How does a small, water-soluble protein hold on to a patch of aromatic rings set among flexible loops? That is the problem posed by this site on a TfoX N-terminal domain-containing protein from Chloroflexota. Phenylalanines and tyrosines lie alongside charged side chains and polar backbone, and covering such groups costs them their contact with water.

Target sequence: MAEPYLKMLTEMIASFKLPIQDDVLLECKHFFSGAALYANGKICASLTPAGFGLKLPEEVRDRLFEEGEGKELRYFDAAPVKREYVVLSQSVVDDPERLNSLLKLSIGYVVEGSRAA

Starting design, a 66-residue minibinder: QSEFEDALFMVGAEGFLDKVRKGKNPKRLIRSFKSSLKRQIKKTKDPYEIKTKKHIIKELDKMLKQ

The two are predicted to dock like this:
Amino acid sequence: MAEPYLKMLTEMIASFKLPIQDDVLLECKHFFSGAALYANGKICASLTPAGFGLKLPEEVRDRLFEEGEGKELRYFDAAPVKREYVVLSQSVVDDPERLNSLLKLSIGYVVEGSRAA
Amino acid sequence: QSEFEDALFMVGAEGFLDKVRKGKNPKRLIRSFKSSLKRQIKKTKDPYEIKTKKHIIKELDKMLKQ
């Protein structure tokens, strides 16, 4: 059961007062072996044994990698890299201002991607 | 997205359902993928990898029944 991850993710998201665009619905749900955050039905983050992975624009991912604040996401050792995601370092996860900013970027990225036509 | 699609995403098989839909021999693709997953399960002790891949196999068996 992925219950510990869902509770952990739900509590993490609830601790932030995310100033999100109007009409954005955030939901924490089961994500097979862990939990994921969905923005308007689109996954933007996951919390699994592989860490806290966040879907981010390439520019943001590149900066996190360069600064040693992220690593590539594989859901298990034999899995491929999920190139749109970054696993945040624990120091970033433990920094409320940094994490809040990155969550807003991720949510915006996912929401804008779904509206692109 | 469905739990099946999430599992396919996790193992890197995001395009599998499109291949089955467009392929000339979808059941061969399904059986081949199932065999590969069974081999992979035998090589790992990671409980989440095993759980994910077993879930996919269950869904592939449903597809083989039509």
């Amino acid at each position: 059961m992925a219950e510990p991850y869902l509770k952990m993710l739900t509590e993490m998201i609830a601790s932030f007062k995310l100033p999100i665009q109007d009409d954005v619905l955030l939901e924490c749900k089961h994500f097979f072996s862990g939990a994921a955050l969905y923005a308007n039905g689109k996954i933007c983050a996951s919390l699994t044994p592989a860490g806290f992975g966040l879907k981010l624009p390439e520019e943001v991912r590149d900066r996190l990698f360069e600064e040693g604040e992220g690593k590539e996401l594989r859901y298990f050792d034999a899995a491929p890299v999920k190139r749109e995601y970054v696993v945040l370092s624990q120091s970033v996860v433990d920094d409320p201002e940094r994490l809040n900013s990155l969550l807003k970027l991720s949510i915006g990225y996912v929401v804008e991607g779904s509206r692109a036509a | 997205q469905s739990e099946f699609e999430d599992a396919l995403f996790m193992v890197g098989a995001e395009g599998f359902l499109d291949k089955v839909r467009k392929g000339k021999n979808p059941k061969r693709l399904i059986r081949s993928f199932k065999s590969s997953l069974k081999r992979q399960i035998k090589k790992t002790k990671d409980p989440y990898e095993i759980k994910t891949k077993k879930h996919i196999i269950k869904e592939l068996d449903k597809m083989l029944k039509q």

Every complex described here is a computer model, and every outcome is a prediction, with nothing measured. All swaps are in the binder. Each mutant is built from and compared with the reference, the best design up to that point.

What happens with p.Asp6Gln, p.Val11Met and p.Tyr48Gln? In the binder's first helix, Asp6 rests against target Phe31 and Val11 against Phe76. In its fourth helix, Tyr48 meets target Ser33 and Pro49.

Prediction: The mutant scores far above the start and becomes the reference, carrying all three swaps forward. Gln6 keeps its contact with Phe31 and adds a hydrogen bond to the target backbone at Phe32. Met11 stays on Phe76, joined by Gln48, which also hydrogen-bonds to Ser33. The new bonds plausibly help, although no swap can be credited alone. The gain comes despite binder Asp46 now lying near the like-charged target Asp77.

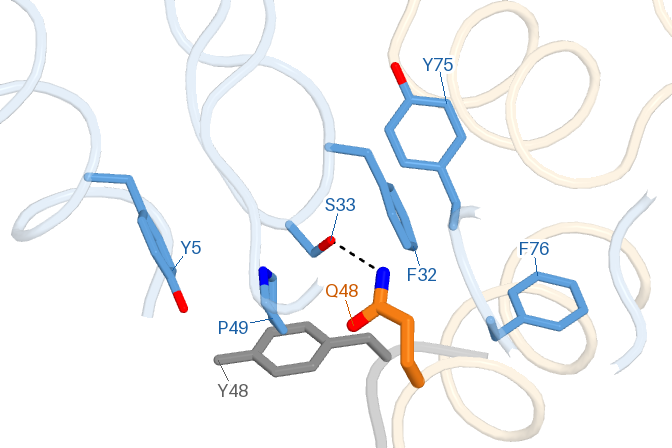
The p.Tyr48Gln swap near target Ser33, Pro49 and Phe76, with the old side chain gray, the new one orange and target residues blue. Here and below, any dashes link polar atoms that lie close in one sampled model; some don't hold up in repeat predictions, and the text doesn't count them.

How do p.Met10Gly and p.Glu14Asp fare? Met10 touches target Phe31, Phe32 and Tyr75, while Glu14, in a loop, forms a salt bridge with target Lys82.

Prediction: A large predicted loss, with no reliable model of the complex. Glycine probably leaves a gap among the rings, and the shorter aspartate may struggle to reach the lysine.

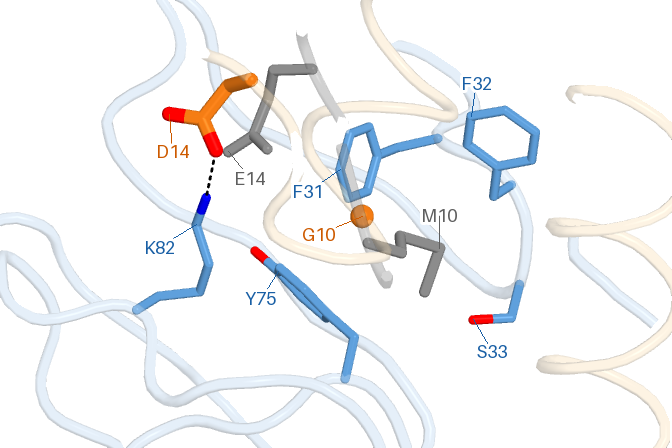
The p.Met10Gly and p.Glu14Asp swaps near target Phe31, Phe32, Tyr75 and Lys82.

What about p.Ala7Phe with p.His55Phe? Both original residues touch target Phe32, from different helices.

Prediction: The pair is predicted to be severely damaging, and the binder's placement becomes uncertain. Aromatic rings often pair well, but there may be no room for one where alanine sat.

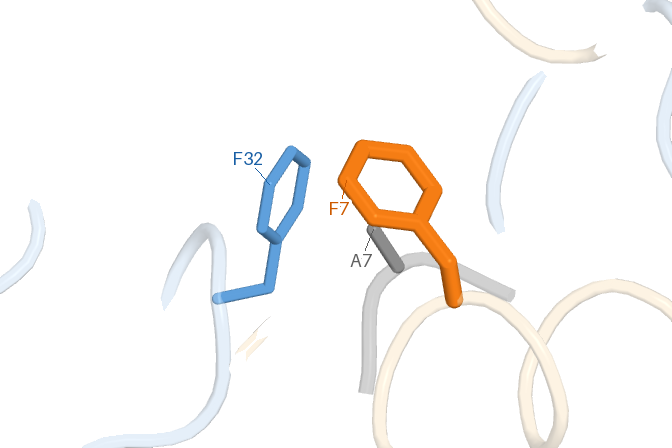
The p.Ala7Phe swap beside target Phe32.

What follows from p.Glu14Gln, p.Glu49Ile and p.His55Met? Binder Glu14 pairs with target Lys82, Glu49 lies against Phe76, and His55 against Phe32.

Prediction: This mutant scores far below the reference, without a dependable binding arrangement. Neutral glutamine cannot form the salt bridge, which is one possible cause among three swaps.

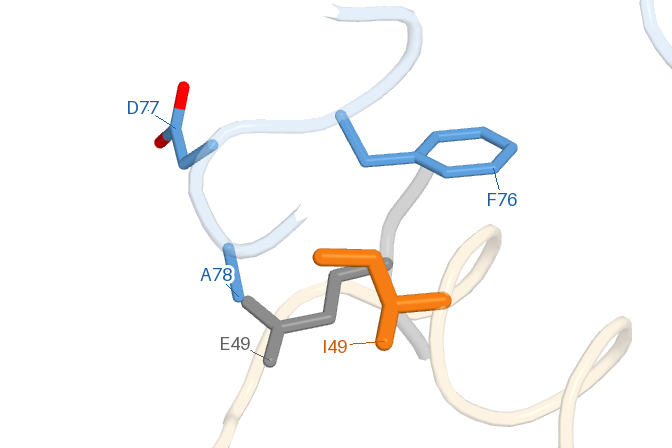
The p.Glu49Ile swap near target Phe76, Asp77 and Ala78.

What is the effect of p.Phe9Glu, p.Glu49Asp and p.Lys51Tyr? Binder Phe9 sits among target Phe31, Tyr75, Lys82 and Tyr85, with a backbone hydrogen bond to Lys82. Glu49 touches target Phe76, and Lys51 touches Phe32.

Prediction: The predicted loss is large, and no clear complex emerges. Putting a carboxylate into the aromatic pocket around position 9 is a likely contributor.

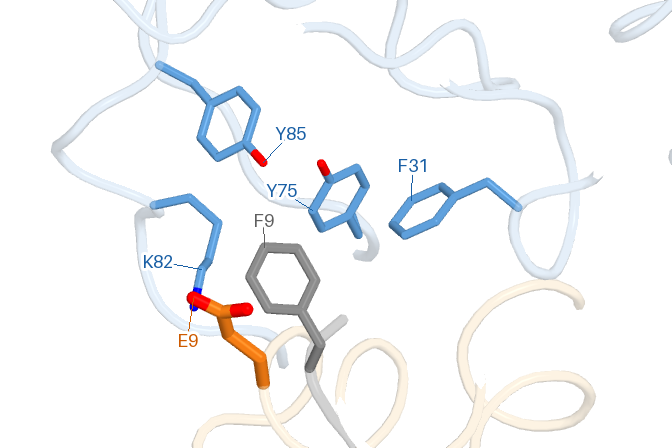
The p.Phe9Glu swap among target Phe31, Tyr75, Lys82 and Tyr85.

And p.Phe9Arg with p.Gln48Glu? Phe9 occupies that same pocket, while Gln48 hydrogen-bonds to target Ser33 and leans on Phe76.

Prediction: The mutant scores below the reference. Arg9 keeps the backbone bond to Lys82 but loses the ring's nonpolar contacts. Glu48 retains the Ser33 bond and trades Phe76 for target Pro49, and binder Ala7 loses touch with Phe32. With these hydrogen bonds intact, poorer packing seems the likelier cause.

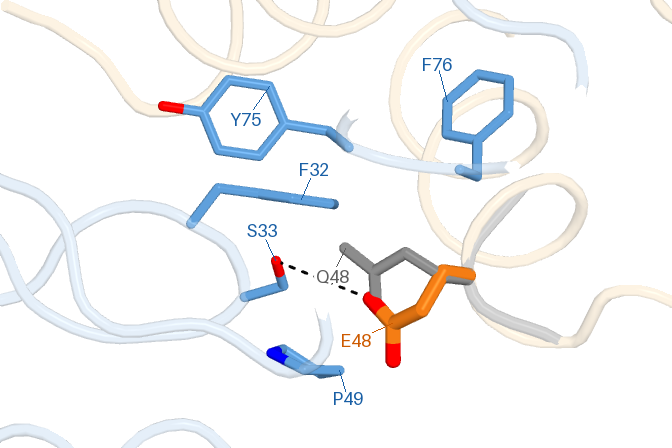
The p.Gln48Glu swap near target Ser33, Pro49 and Phe76.

How does p.Phe9Glu behave alongside p.Asp46Trp? Phe9 nestles between target Phe31 and Tyr75, and the loop residue Asp46 lies close to target Asp77.

Prediction: The combination is predicted to be highly damaging, leaving no trustworthy interface. Any relief from removing the like-charge pair may be outweighed by losing the phenylalanine or accommodating a bulky tryptophan.

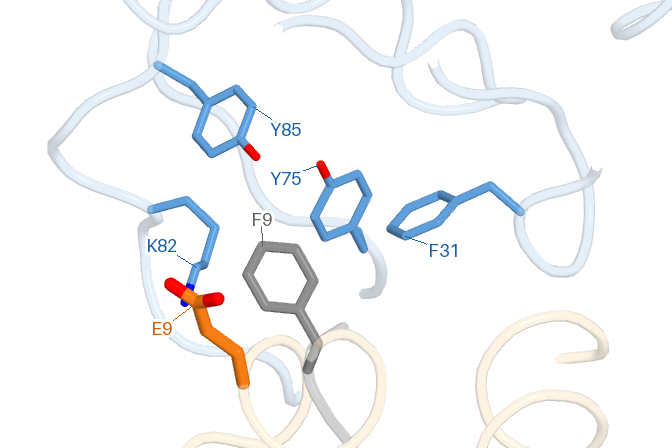
The p.Phe9Glu swap with target Phe31, Tyr75, Lys82 and Tyr85.

What comes of p.Phe9Val, p.Glu14Tyr and p.Thr52Leu? Phe9 and Glu14 both engage target Lys82, and Thr52 touches target Phe76 in the reference.

Prediction: A large predicted loss follows, with the docking unresolved. Valine is nonpolar but probably too small to replace the ring, and tyrosine gives up the salt bridge.

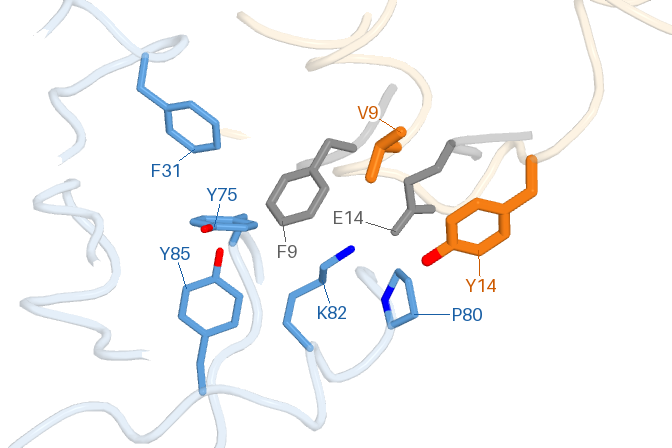
The p.Phe9Val and p.Glu14Tyr swaps near target Phe31, Tyr75, Lys82 and Tyr85.

Where do p.Gln1Glu, p.Glu3Asp and p.Glu49Val lead? Gln1, at the binder's tip, grazes target Phe31 and Tyr38. Glu3 brushes Phe32, and Glu49 rests on Phe76.

Prediction: The mutant lands far below the reference and has no convincing placement. Since the other contacts are marginal, suspicion falls on position 49, where a short, branched valine may suit both the helix and Phe76 poorly.

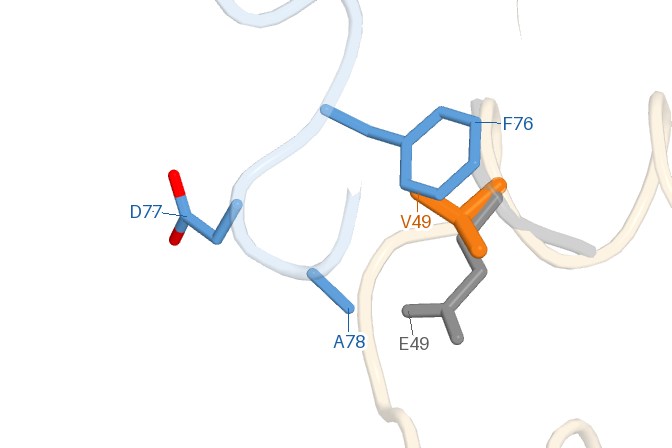
The p.Glu49Val swap near target Phe76, Asp77 and Ala78, with the mutant laid onto the earlier design's pose.

What do p.Gln6Ile and p.Met11Phe do? Gln6 touches target Phe31 and bonds to the backbone of Phe32, while Met11 contacts Phe76.

Prediction: They bring a large predicted loss. Ile6 keeps Phe31 but lacks the hydrogen bond. Phe11 reaches target Ala79 as well as Phe76, and binder Met10 also meets Phe76. However, Gln48 loses its bond to Ser33, binder Lys53 leaves Phe76, and Asp46 moves away from Asp77. The added nonpolar contact apparently cannot compensate for the lost bonds and altered fit.

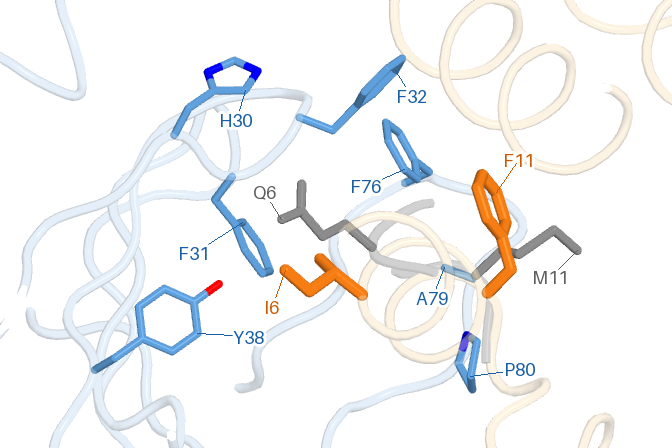
The p.Gln6Ile and p.Met11Phe swaps near target Phe31, Phe32, Phe76 and Ala79.

How about p.Gln6Glu, p.Glu49His and p.His55Tyr? Gln6 bonds to the target backbone at Phe32, Glu49 adjoins Phe76, and His55 meets the Phe32 side chain.

Prediction: These are predicted to be strongly damaging, with no settled complex. Glutamate has glutamine's shape, but its charge may be costly to bury beside target Phe31.

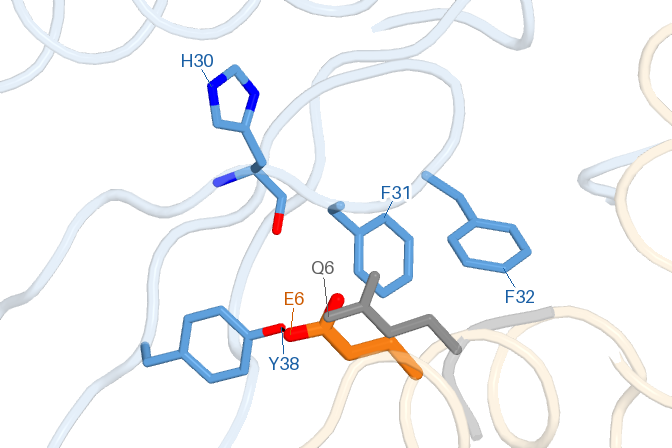
The p.Gln6Glu swap near target His30, Phe31, Phe32 and Tyr38.

What results from p.Gln6Lys and p.Thr52Met? Gln6 engages target Phe31 and Phe32, and Thr52 sits against Phe76.

Prediction: The mutant scores well below the reference, a large drop with no credible interface to inspect. A positive charge may suit position 6 no better than a negative one, though the longer methionine could also crowd Phe76.

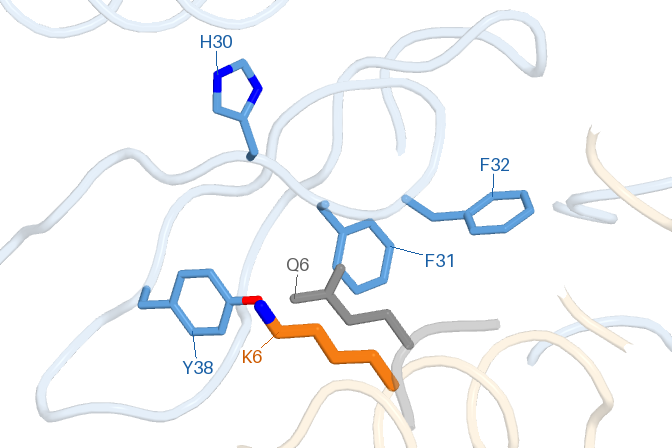
The p.Gln6Lys swap near target His30, Phe31, Phe32 and Tyr38.

How do p.Glu3Asp and p.Ala7Gly compare? Glu3 only skims target Phe32, whereas Ala7 sits snugly against it.

Prediction: They give a predicted loss. Asp3 and Gly7 both just graze Phe32, Gln6 now rests against it, and Thr52 loses target Phe76. Removing alanine's methyl group probably loosens the fit, and glycine also tends to destabilize helices.

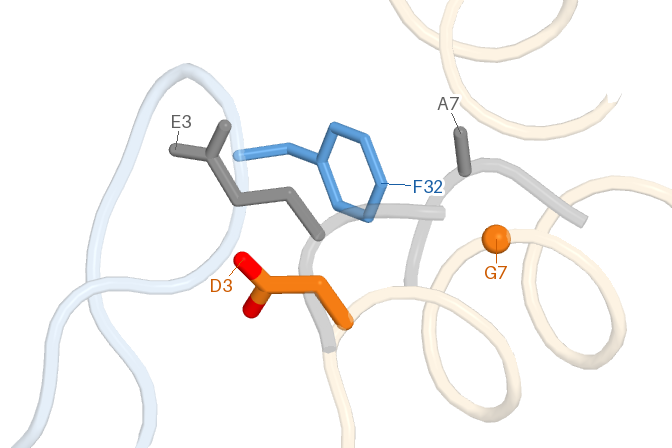
The p.Ala7Gly and p.Glu3Asp swaps beside target Phe32.

What happens with p.Ala7Glu, p.Met10Gln and p.Glu49Asp? Ala7 touches target Phe32, Met10 spans Phe31, Phe32 and Tyr75, and Glu49 contacts Phe76.

Prediction: The predicted loss is steep, and the model cannot place the binder with confidence. Polar groups at positions 7 and 10 would probably have to shed water against the rings for little return.

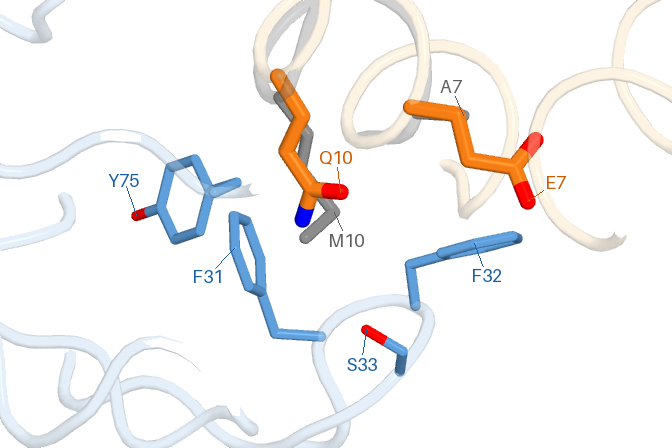
The p.Met10Gln and p.Ala7Glu swaps near target Phe31, Phe32 and Tyr75, with the mutant laid onto the earlier design's pose.

What of p.Gln6Glu, p.Glu49Phe and p.Thr52Ser? Gln6 lies against target Phe31 and bonds to Phe32, while Glu49 and Thr52 both touch Phe76.

Prediction: The mutant falls far below the reference, its binding geometry uncertain. The charge at position 6 is again suspect, as is the reshaped surface facing Phe76.

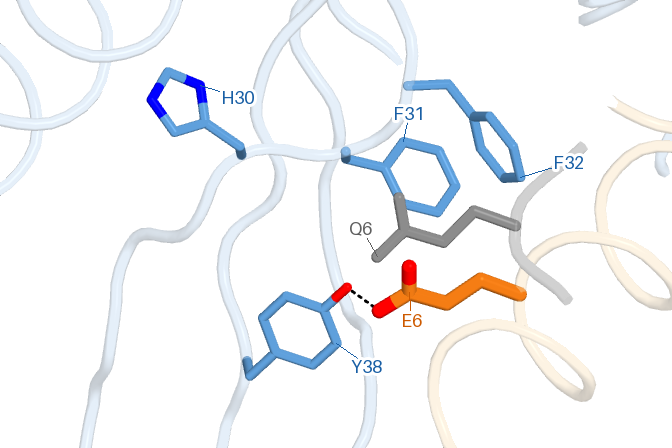
The p.Gln6Glu swap with target His30, Phe31, Phe32 and Tyr38.

How do p.Glu3Ala and p.Ile56Val fare? Glu3 makes glancing contact with target Phe32, and Ile56, in the fourth helix, has no consistent target partner.

Prediction: The pair is predicted to be advantageous, and this mutant becomes the reference. Ala3 still only brushes Phe32 and Val56 has no regular partner, so their contacts do not explain the gain. Removing a charge near the ring, or adjusting the binder's own packing, might contribute.

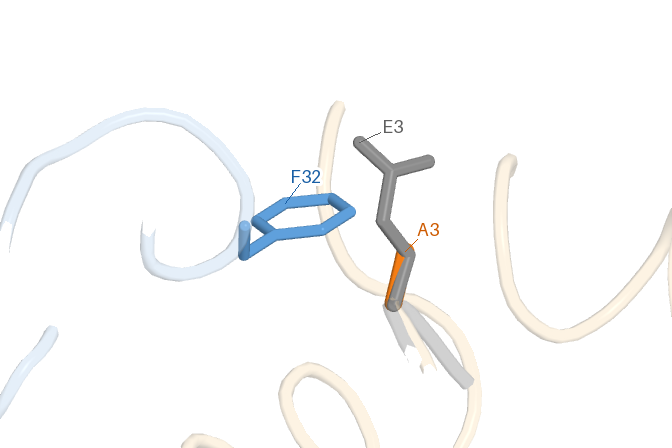
The p.Glu3Ala swap beside target Phe32.

That mutant is the best overall, scoring far above the start with a confidently modelled interface. It carries p.Glu3Ala, p.Asp6Gln, p.Val11Met, p.Tyr48Gln and p.Ile56Val.

Final design: QSAFEQALFMMGAEGFLDKVRKGKNPKRLIRSFKSSLKRQIKKTKDPQEIKTKKHVIKELDKMLKQ

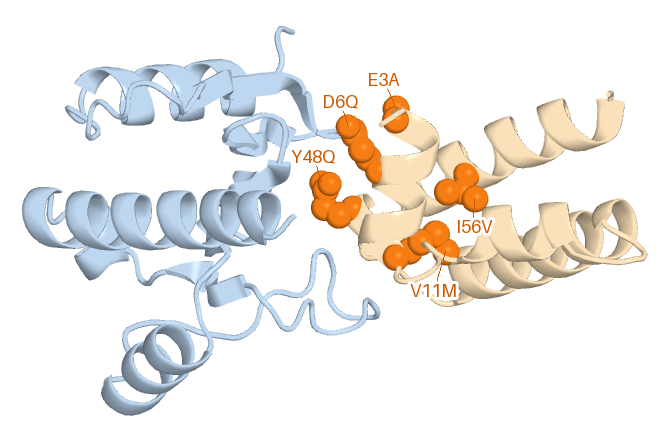
The whole final complex, with the target pale blue, the binder pale orange and side chains that differ from the start as orange spheres.

What, then, does this target want? The predictions favor two helices fitted closely around its Phe31, Phe32, Tyr75 and Phe76, although every mutant combines swaps and single-position preferences remain inferences. On the binder's first helix, they favor a neutral amide at position 6 to bond with the target backbone, a small alanine at 7, an aromatic ring at 9, and flexible methionines at 10 and 11. Glutamate at 14 supplies the salt bridge to target Lys82.

On the fourth helix, they favor keeping Glu49, Thr52 and Lys53 against target Phe76, and Lys51 and His55 against Phe32. Gln48 ends up against target Pro49, so its earlier bond to Ser33 appears dispensable. Binder Asp46 hydrogen-bonds to the backbone of target Asp77 despite their like charges.

The predictions weigh against charges at positions 6, 7 and 9, glycine at 7 or 10, and giving up the salt bridge. They also discourage adding rings simply because the site is aromatic, since every mutant that introduces one shows a large predicted loss.